# Fitting a minibinder to a primase/polymerase-like protein

The target is a bifunctional DNA primase/polymerase-like protein from Sphingomonadales, possibly just one domain of it. Its binding site combines an N-terminal loop, a patch of strands and a helix near the C-terminus.

Target sequence: MSEAASYVSSGLALVPIPKGSKGPRHLGWNEARNAIMDTRSAAGHEGNWGLAHAYCSPEPTCALDIDDMALANDWLASRGVDLEQLIDAPDCVQILSGRKNRCKALYRLPPGASAMPSLAIHIPFAQRSSVTILEFRCASLNGVTVQDILPPSIHPRTGAPYEWGGNGHWRSMPEIPSNLLALWQSELSTREASRCPVPPLIKRINDTPRQRARLTDMLSIISADCSYERYRDVVWAILSLGWTDGLQVAERWCRTAPHRYDDRNFHLVAANHDLSRSPTLGTIVHFAREEGWDG

Starting minibinder, 75 residues: MGIEDFGTEDEYLQEFFRQLEEAKAAGASFEDALLLVAEFKAQYREEMRQAGEDAPENLNEIVAEFQVAVFLPRR

All structures and effects on binding here come from computation, not experiment. Each mutant is built on and compared with the parent sequence, meaning the best design so far. Swaps are always in the binder, and target residues are identified as such.

## 1. What does Glu31Leu/Ala42Val/Ala51Val do?

All three positions lie in helix 2. Glu31 rests on target Leu247 and hydrogen-bonds to target Gln248, while Ala42 makes no lasting contact. Ala51 nestles against target Pro24 and Trp29, with a backbone hydrogen bond to target Gln147.

The mutant is predicted to weaken binding, so the parent sequence stays. It cannot be placed reliably on the target. Branched valine may crowd the space around position 51, but any of the swaps could be responsible.

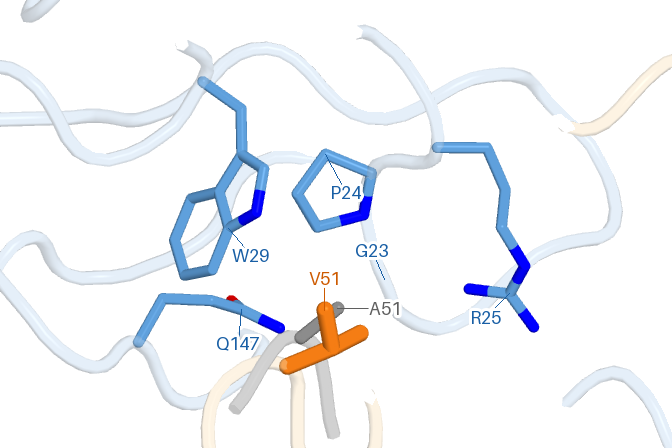
Ala51Val near target Pro24, Trp29 and Gln147, with the old side chain gray, the new one orange and target residues blue. Here and below, any dashes link polar atoms that lie close in one sampled model; only those that persist from model to model count as bonds in the text.

## 2. How does Ala38Phe/Arg49Trp/Glu53Leu fare?

In helix 2, Ala38 has no regular partner. Arg49 touches target Ala120, forms a salt bridge with target Glu135 and bonds through its backbone to the like-charged target Arg137. Loop residue Glu53 lies along target Lys22, Gly23 and Arg25, hydrogen-bonding to the glycine and pairing with the arginine's charge.

Together the swaps are predicted to strengthen binding, and all are carried forward. Phe38 reaches target Leu275. Trp49 covers target Ser118, Leu119, Ala120 and Glu135, hydrogen-bonds to that glutamate and keeps the backbone bond. Leu53 retains its position's packing. Nearby, binder Glu47 gains a hydrogen bond to target Trp29, while binder Asp54 loses its polar links. Added nonpolar contact and less charge repulsion plausibly outweigh the lost salt bridges.

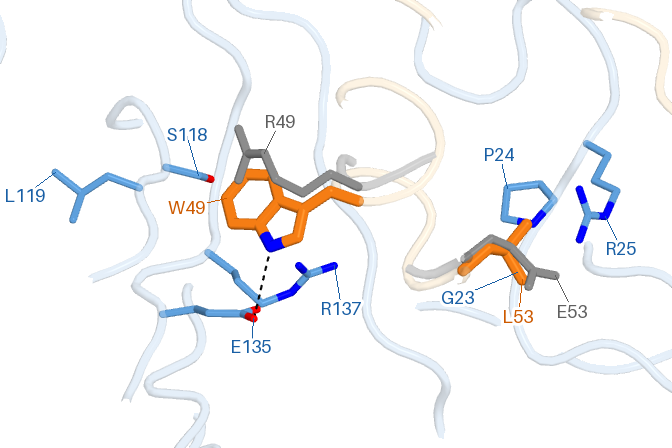
Arg49Trp and Glu53Leu with target Gly23, Arg25, Ser118, Leu119, Glu135 and Arg137.

## 3. What follows from Leu35Met/Glu61Pro?

Leu35 in helix 2 has no consistent target contact, and Glu61 in helix 3 only grazes target Asn272.

This pair is predicted to weaken binding sharply and is dropped. No dependable bound structure emerges. Proline lacks the backbone NH needed for helical hydrogen bonding, so a disturbed helix 3 is a likely cause.

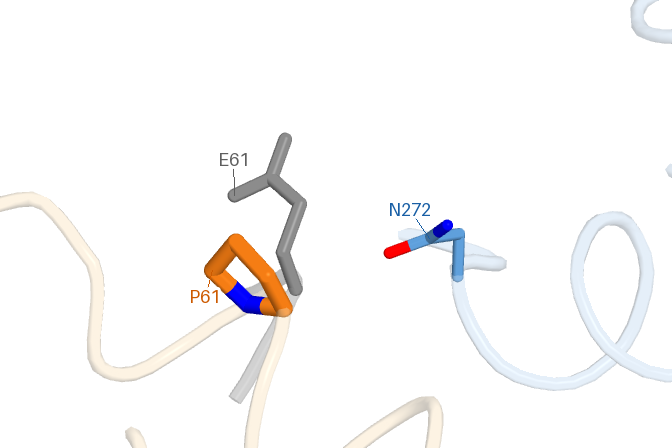
Glu61Pro beside target Asn272, with the mutant laid onto the earlier design's pose.

## 4. What happens with Phe30Tyr/Gln50Arg/Asn60Leu?

In helix 2, Phe30 leans on target Leu247 and His267. Gln50 touches target Val146 and makes backbone hydrogen bonds to target Arg137 and Gln147. Asn60 in helix 3 brushes target Asn272 and Arg277.

Much weaker binding is predicted, and the parent sequence stands. The mutant's placement is too uncertain to give new contacts. Arg50 might be repelled by target Arg137, although its effect is not isolated.

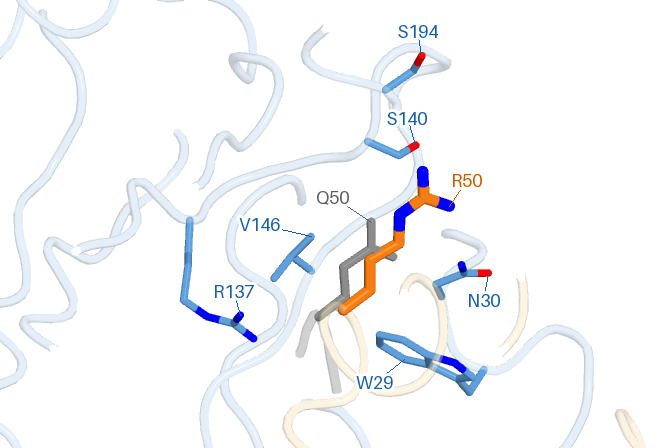
Gln50Arg among target Trp29, Asn30, Arg137, Ser140 and Val146.

## 5. What is the effect of Glu15Asn/Glu31Ala?

Glu15 in helix 1 sits against target Leu27, and Glu31 in helix 2 against target Leu247.

The swaps are predicted to strengthen binding, and both join the parent sequence. Asn15 still meets target Leu27, while Ala31 hardly reaches target Leu247. No new contact explains the gain. Removing charges beside nonpolar leucines may lower the cost of shedding water.

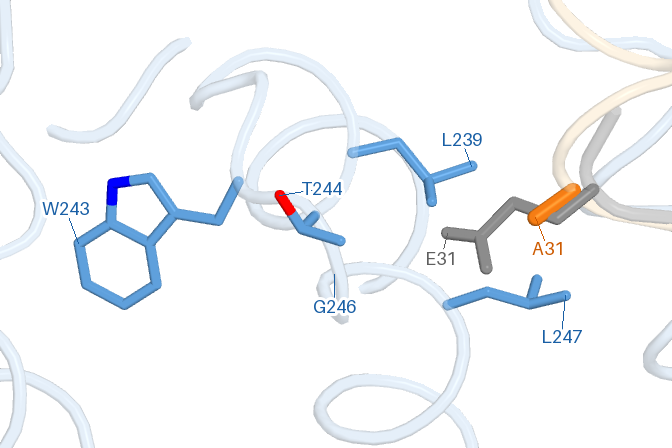
Glu31Ala with target Leu239, Trp243 and Leu247.

## 6. What does Leu72Asn/Arg74Phe change?

In the binder's tail, Leu72 rests on target His267 and makes a backbone hydrogen bond to target Arg264. Binder Arg74 puts a like charge near that same arginine.

The mutant is predicted to weaken binding greatly and is set aside. Phe74 settles against target Asp263 and Arg264, but Asn72 has no stable contact, and binder Val68 loses target Arg264. Losing leucine's nonpolar anchor may cost more than relieving the repulsion returns.

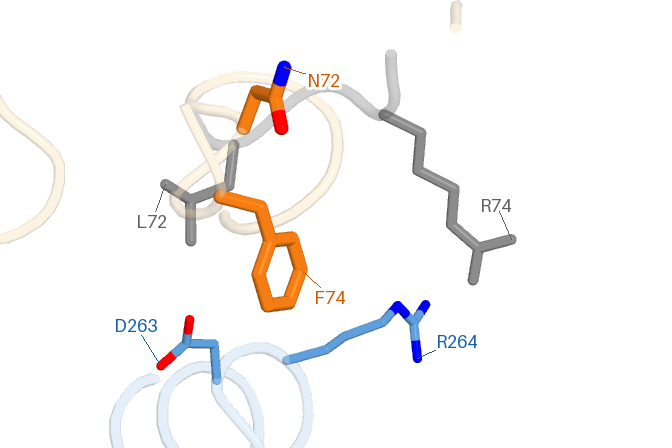
Leu72Asn and Arg74Phe near target Asp263 and Arg264, with the old binder laid onto the new pose.

## 7. How does Glu11Thr/Ala51Ser/Arg74Leu compare?

Glu11 in helix 1 lies against target His26 and Leu27 and hydrogen-bonds to the backbone of target Arg25 and Leu27. Ala51 contacts target Pro24, Trp29 and Gln147, and the tail's Arg74 is near target Arg264.

Predicted binding weakens steeply, so none of the swaps is kept. Thr11 and Leu74 find no lasting partners, Ser51 merely skims target Ser140, and binder Tyr12 loses its packing with target Arg25. Disturbing two contacts with the target's N-terminal loop at once probably contributes.

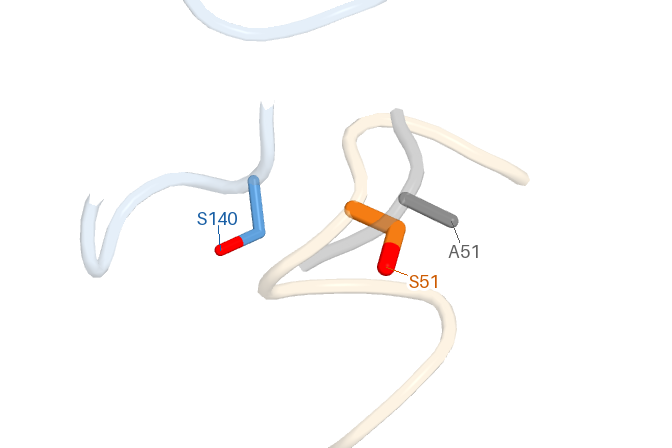
Ala51Ser near target Ser140, with the old binder laid onto the new pose.

## 8. What comes of Ala42Gly/Asp54Tyr?

Ala42 in helix 2 has no persistent target contact. Asp54, in the following loop, lightly touches target Lys22 and Arg25.

These swaps are predicted to weaken binding substantially and are discarded. Tyr54 reaches target Arg191, and Gly42 gains no partner. Binder Glu11 loses its backbone bond to target Arg25, and binder Trp49 leaves target Ser118 and Leu119. Flexible glycine may loosen the helix, or bulky tyrosine may displace the loop.

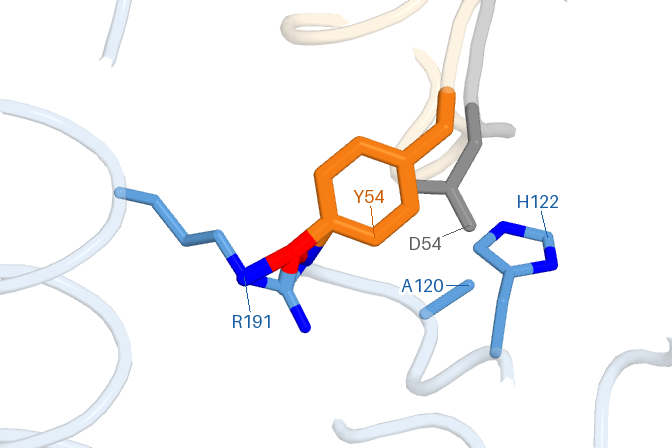
Asp54Tyr with target Ala120, His122 and Arg191, the old binder overlaid on the new pose.

## 9. What does Leu34Met/Glu65Val do?

Leu34 in helix 2 presses on target Ala271, and Glu65 in helix 3 on target Leu268.

The pair is predicted to weaken binding, leaving the parent sequence unchanged. The binder shifts, with Met34 meeting target Leu239 and Val65 scarcely touching target Leu268. Methionine's longer reach may favor a different seating, while valine is shorter than glutamate and less suited to a helix.

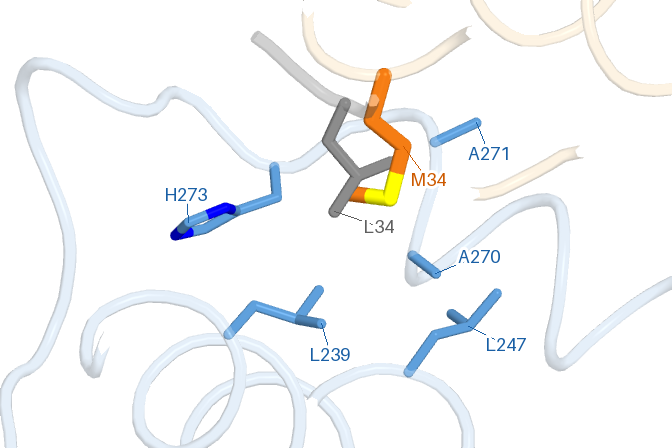
Leu34Met among target Leu239, Leu247, Ala270, Ala271 and His273.

## 10. How does Phe30Leu/Trp49Arg fare?

Early in helix 2, Phe30 contacts target Leu247 and His267. Near its other end, Trp49 spreads over target Ser118, Leu119, Ala120 and Glu135.

A large weakening of binding is predicted, and the mutant is dropped. Leu30 keeps only target His267, while binder Asn60 picks up target Asn272. Arg49 restores the salt bridge to target Glu135 but misses the other three residues. This suggests that charge pairing cannot replace the broad ring, though the two swaps are not separated here.

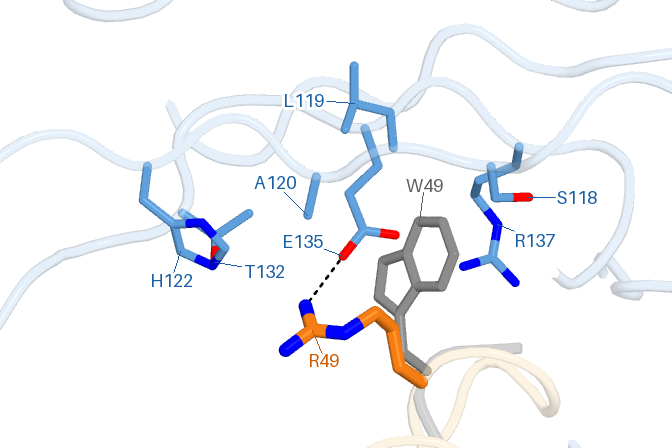
Trp49Arg with target Ser118, Leu119, Ala120, Glu135 and Arg137.

## 11. What happens with Phe30Leu/Gln67Tyr?

Phe30 again starts against target Leu247 and His267. Gln67 in helix 3 only brushes target Ala271.

This mutant is predicted to strengthen binding greatly and becomes the parent sequence. Leu30 touches target His267, while Tyr67 hydrogen-bonds to that histidine and lies against both it and target Ala271. Binder Leu34 adds target Ala270, binder Lys41 bonds to the backbone of target Ala271, and binder Asn60 meets target Asn272.

Tyrosine, offering both a ring and a hydroxyl, is the likely contributor. Because Leu30 is accommodated here, Trp49Arg also looks like the main liability in mutant 10.

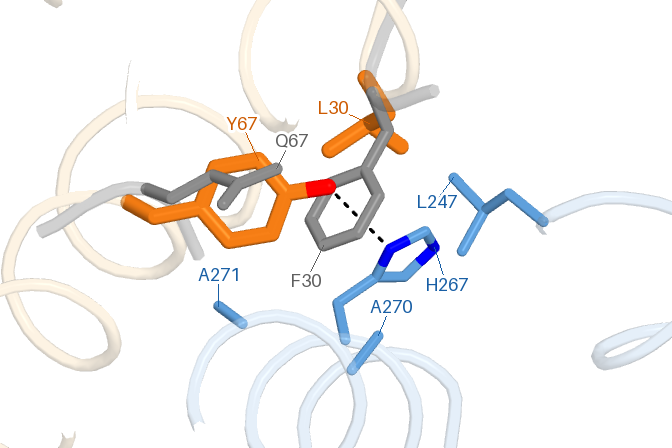
Phe30Leu and Gln67Tyr with target Leu247, His267, Ala270 and Ala271.

## 12. What is the effect of Trp49Arg/Pro73Val?

Trp49 covers the target's strand patch, with hydrogen bonds to target Glu135 and Arg137. Pro73 in the tail has no regular partner.

Binding is predicted to weaken severely, and neither swap is retained. Neither new residue holds a target contact. Binder Glu65 gains a salt bridge to target Arg264, but binder Tyr12, Ala64 and Leu72 lose their packing with target Trp29, Asn272 and Asp263, respectively. A second setback with Arg49 supports the value of tryptophan, although a looser tail could contribute.

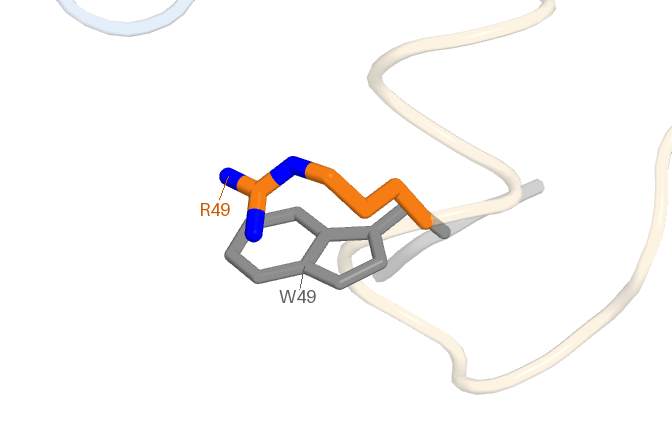
Trp49Arg, with the old binder laid onto the new pose.

## 13. What follows from Lys41Tyr/Glu65Lys/Tyr67Trp?

Lys41 in helix 2 hydrogen-bonds to the backbone of target Ala271 and His273. In helix 3, Glu65 grazes target Arg264 and Leu268, and Tyr67 engages target His267 and Ala271.

The trio is predicted to weaken binding by a wide margin, so the parent sequence remains. The binder moves, none of the new residues makes a lasting contact, and binder Asn15, Leu30 and Leu34 lose packing. Bulkier rings may be unable to reproduce the earlier hydrogen bonds, and Lys65 may repel target Arg264.

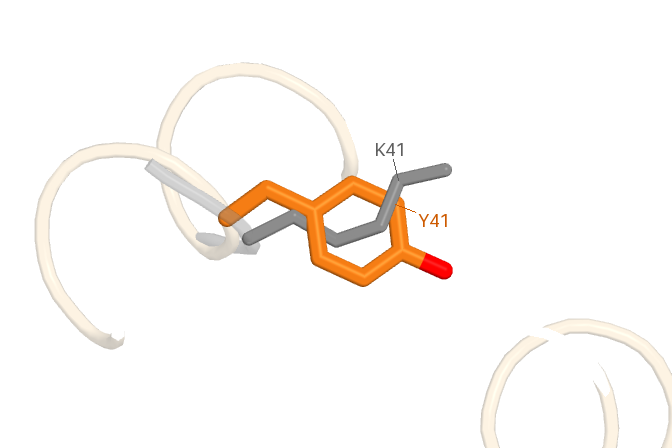
Lys41Tyr, with the old binder overlaid on the new pose.

## 14. How does Leu30Ser/Tyr67Leu compare?

Leu30 and Tyr67 approach target His267 from helices 2 and 3. The tyrosine hydrogen-bonds to it and also covers target Ala271.

Far weaker binding is predicted, and the swaps are not kept. Both new residues touch target His267, with Ser30 supplying a hydrogen bond. Binder Leu34 and Leu35 gain target His267 and Leu247, respectively, but binder Ala64 loses target Asn272 and binder Val68 loses target His267. A hydrogen bond from elsewhere apparently cannot replace the fit of the original pair.

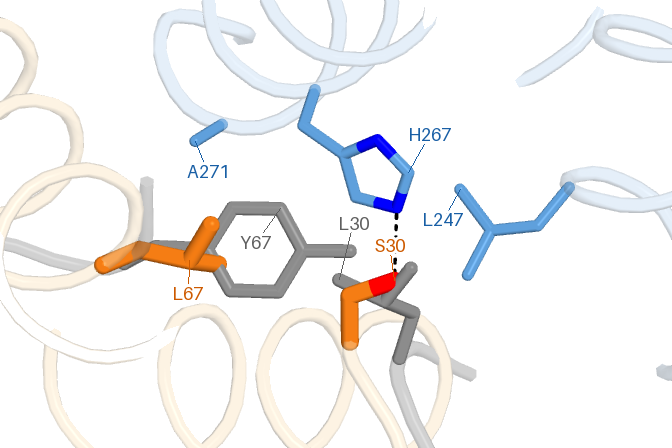
Leu30Ser and Tyr67Leu with target Leu247, His267 and Ala271.

## The resulting design and its lessons

Mutant 11 is the best overall and is predicted to bind far more strongly than the starting design. It carries Glu15Asn/Phe30Leu/Glu31Ala/Ala38Phe/Arg49Trp/Glu53Leu/Gln67Tyr, and its interface is modelled with confidence.

Final sequence: MGIEDFGTEDEYLQNFFRQLEEAKAAGASLADALLLVFEFKAQYREEMWQAGLDAPENLNEIVAEFYVAVFLPRR

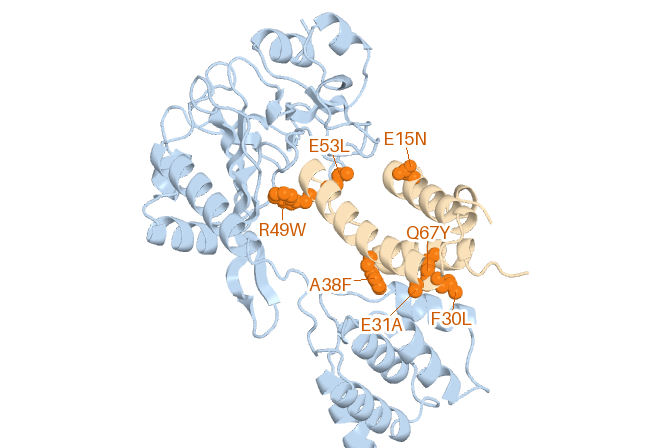
The whole final complex, with the target pale blue, the binder pale orange and side chains that differ from the start as orange spheres.

The predictions favor two aromatic anchors on the binder: Trp49 across the target's strand patch and Tyr67 against target His267, each combining packing with a hydrogen bond. Around the target's C-terminal helix and the loop after it, they favor nonpolar binder residues at 30, 34, 38, 64, 68 and 72, with Lys41 donating hydrogen bonds to the target backbone. At the target's N-terminal loop, the favored binder combines a small Ala51 and nonpolar Leu53 with polar links from Asp10, Glu11, Tyr12 and Tyr44. Uncharged binder residues at 15 and 31 appear to suit the neighboring target leucines.

Since every mutant combines swaps, these individual preferences are inferences. With that caution, the predictions argue against proline or glycine within the binder's helices, arginine at binder positions 49 or 50 beside target Arg137, anything larger than alanine at 51, and giving up broad packing for a salt bridge.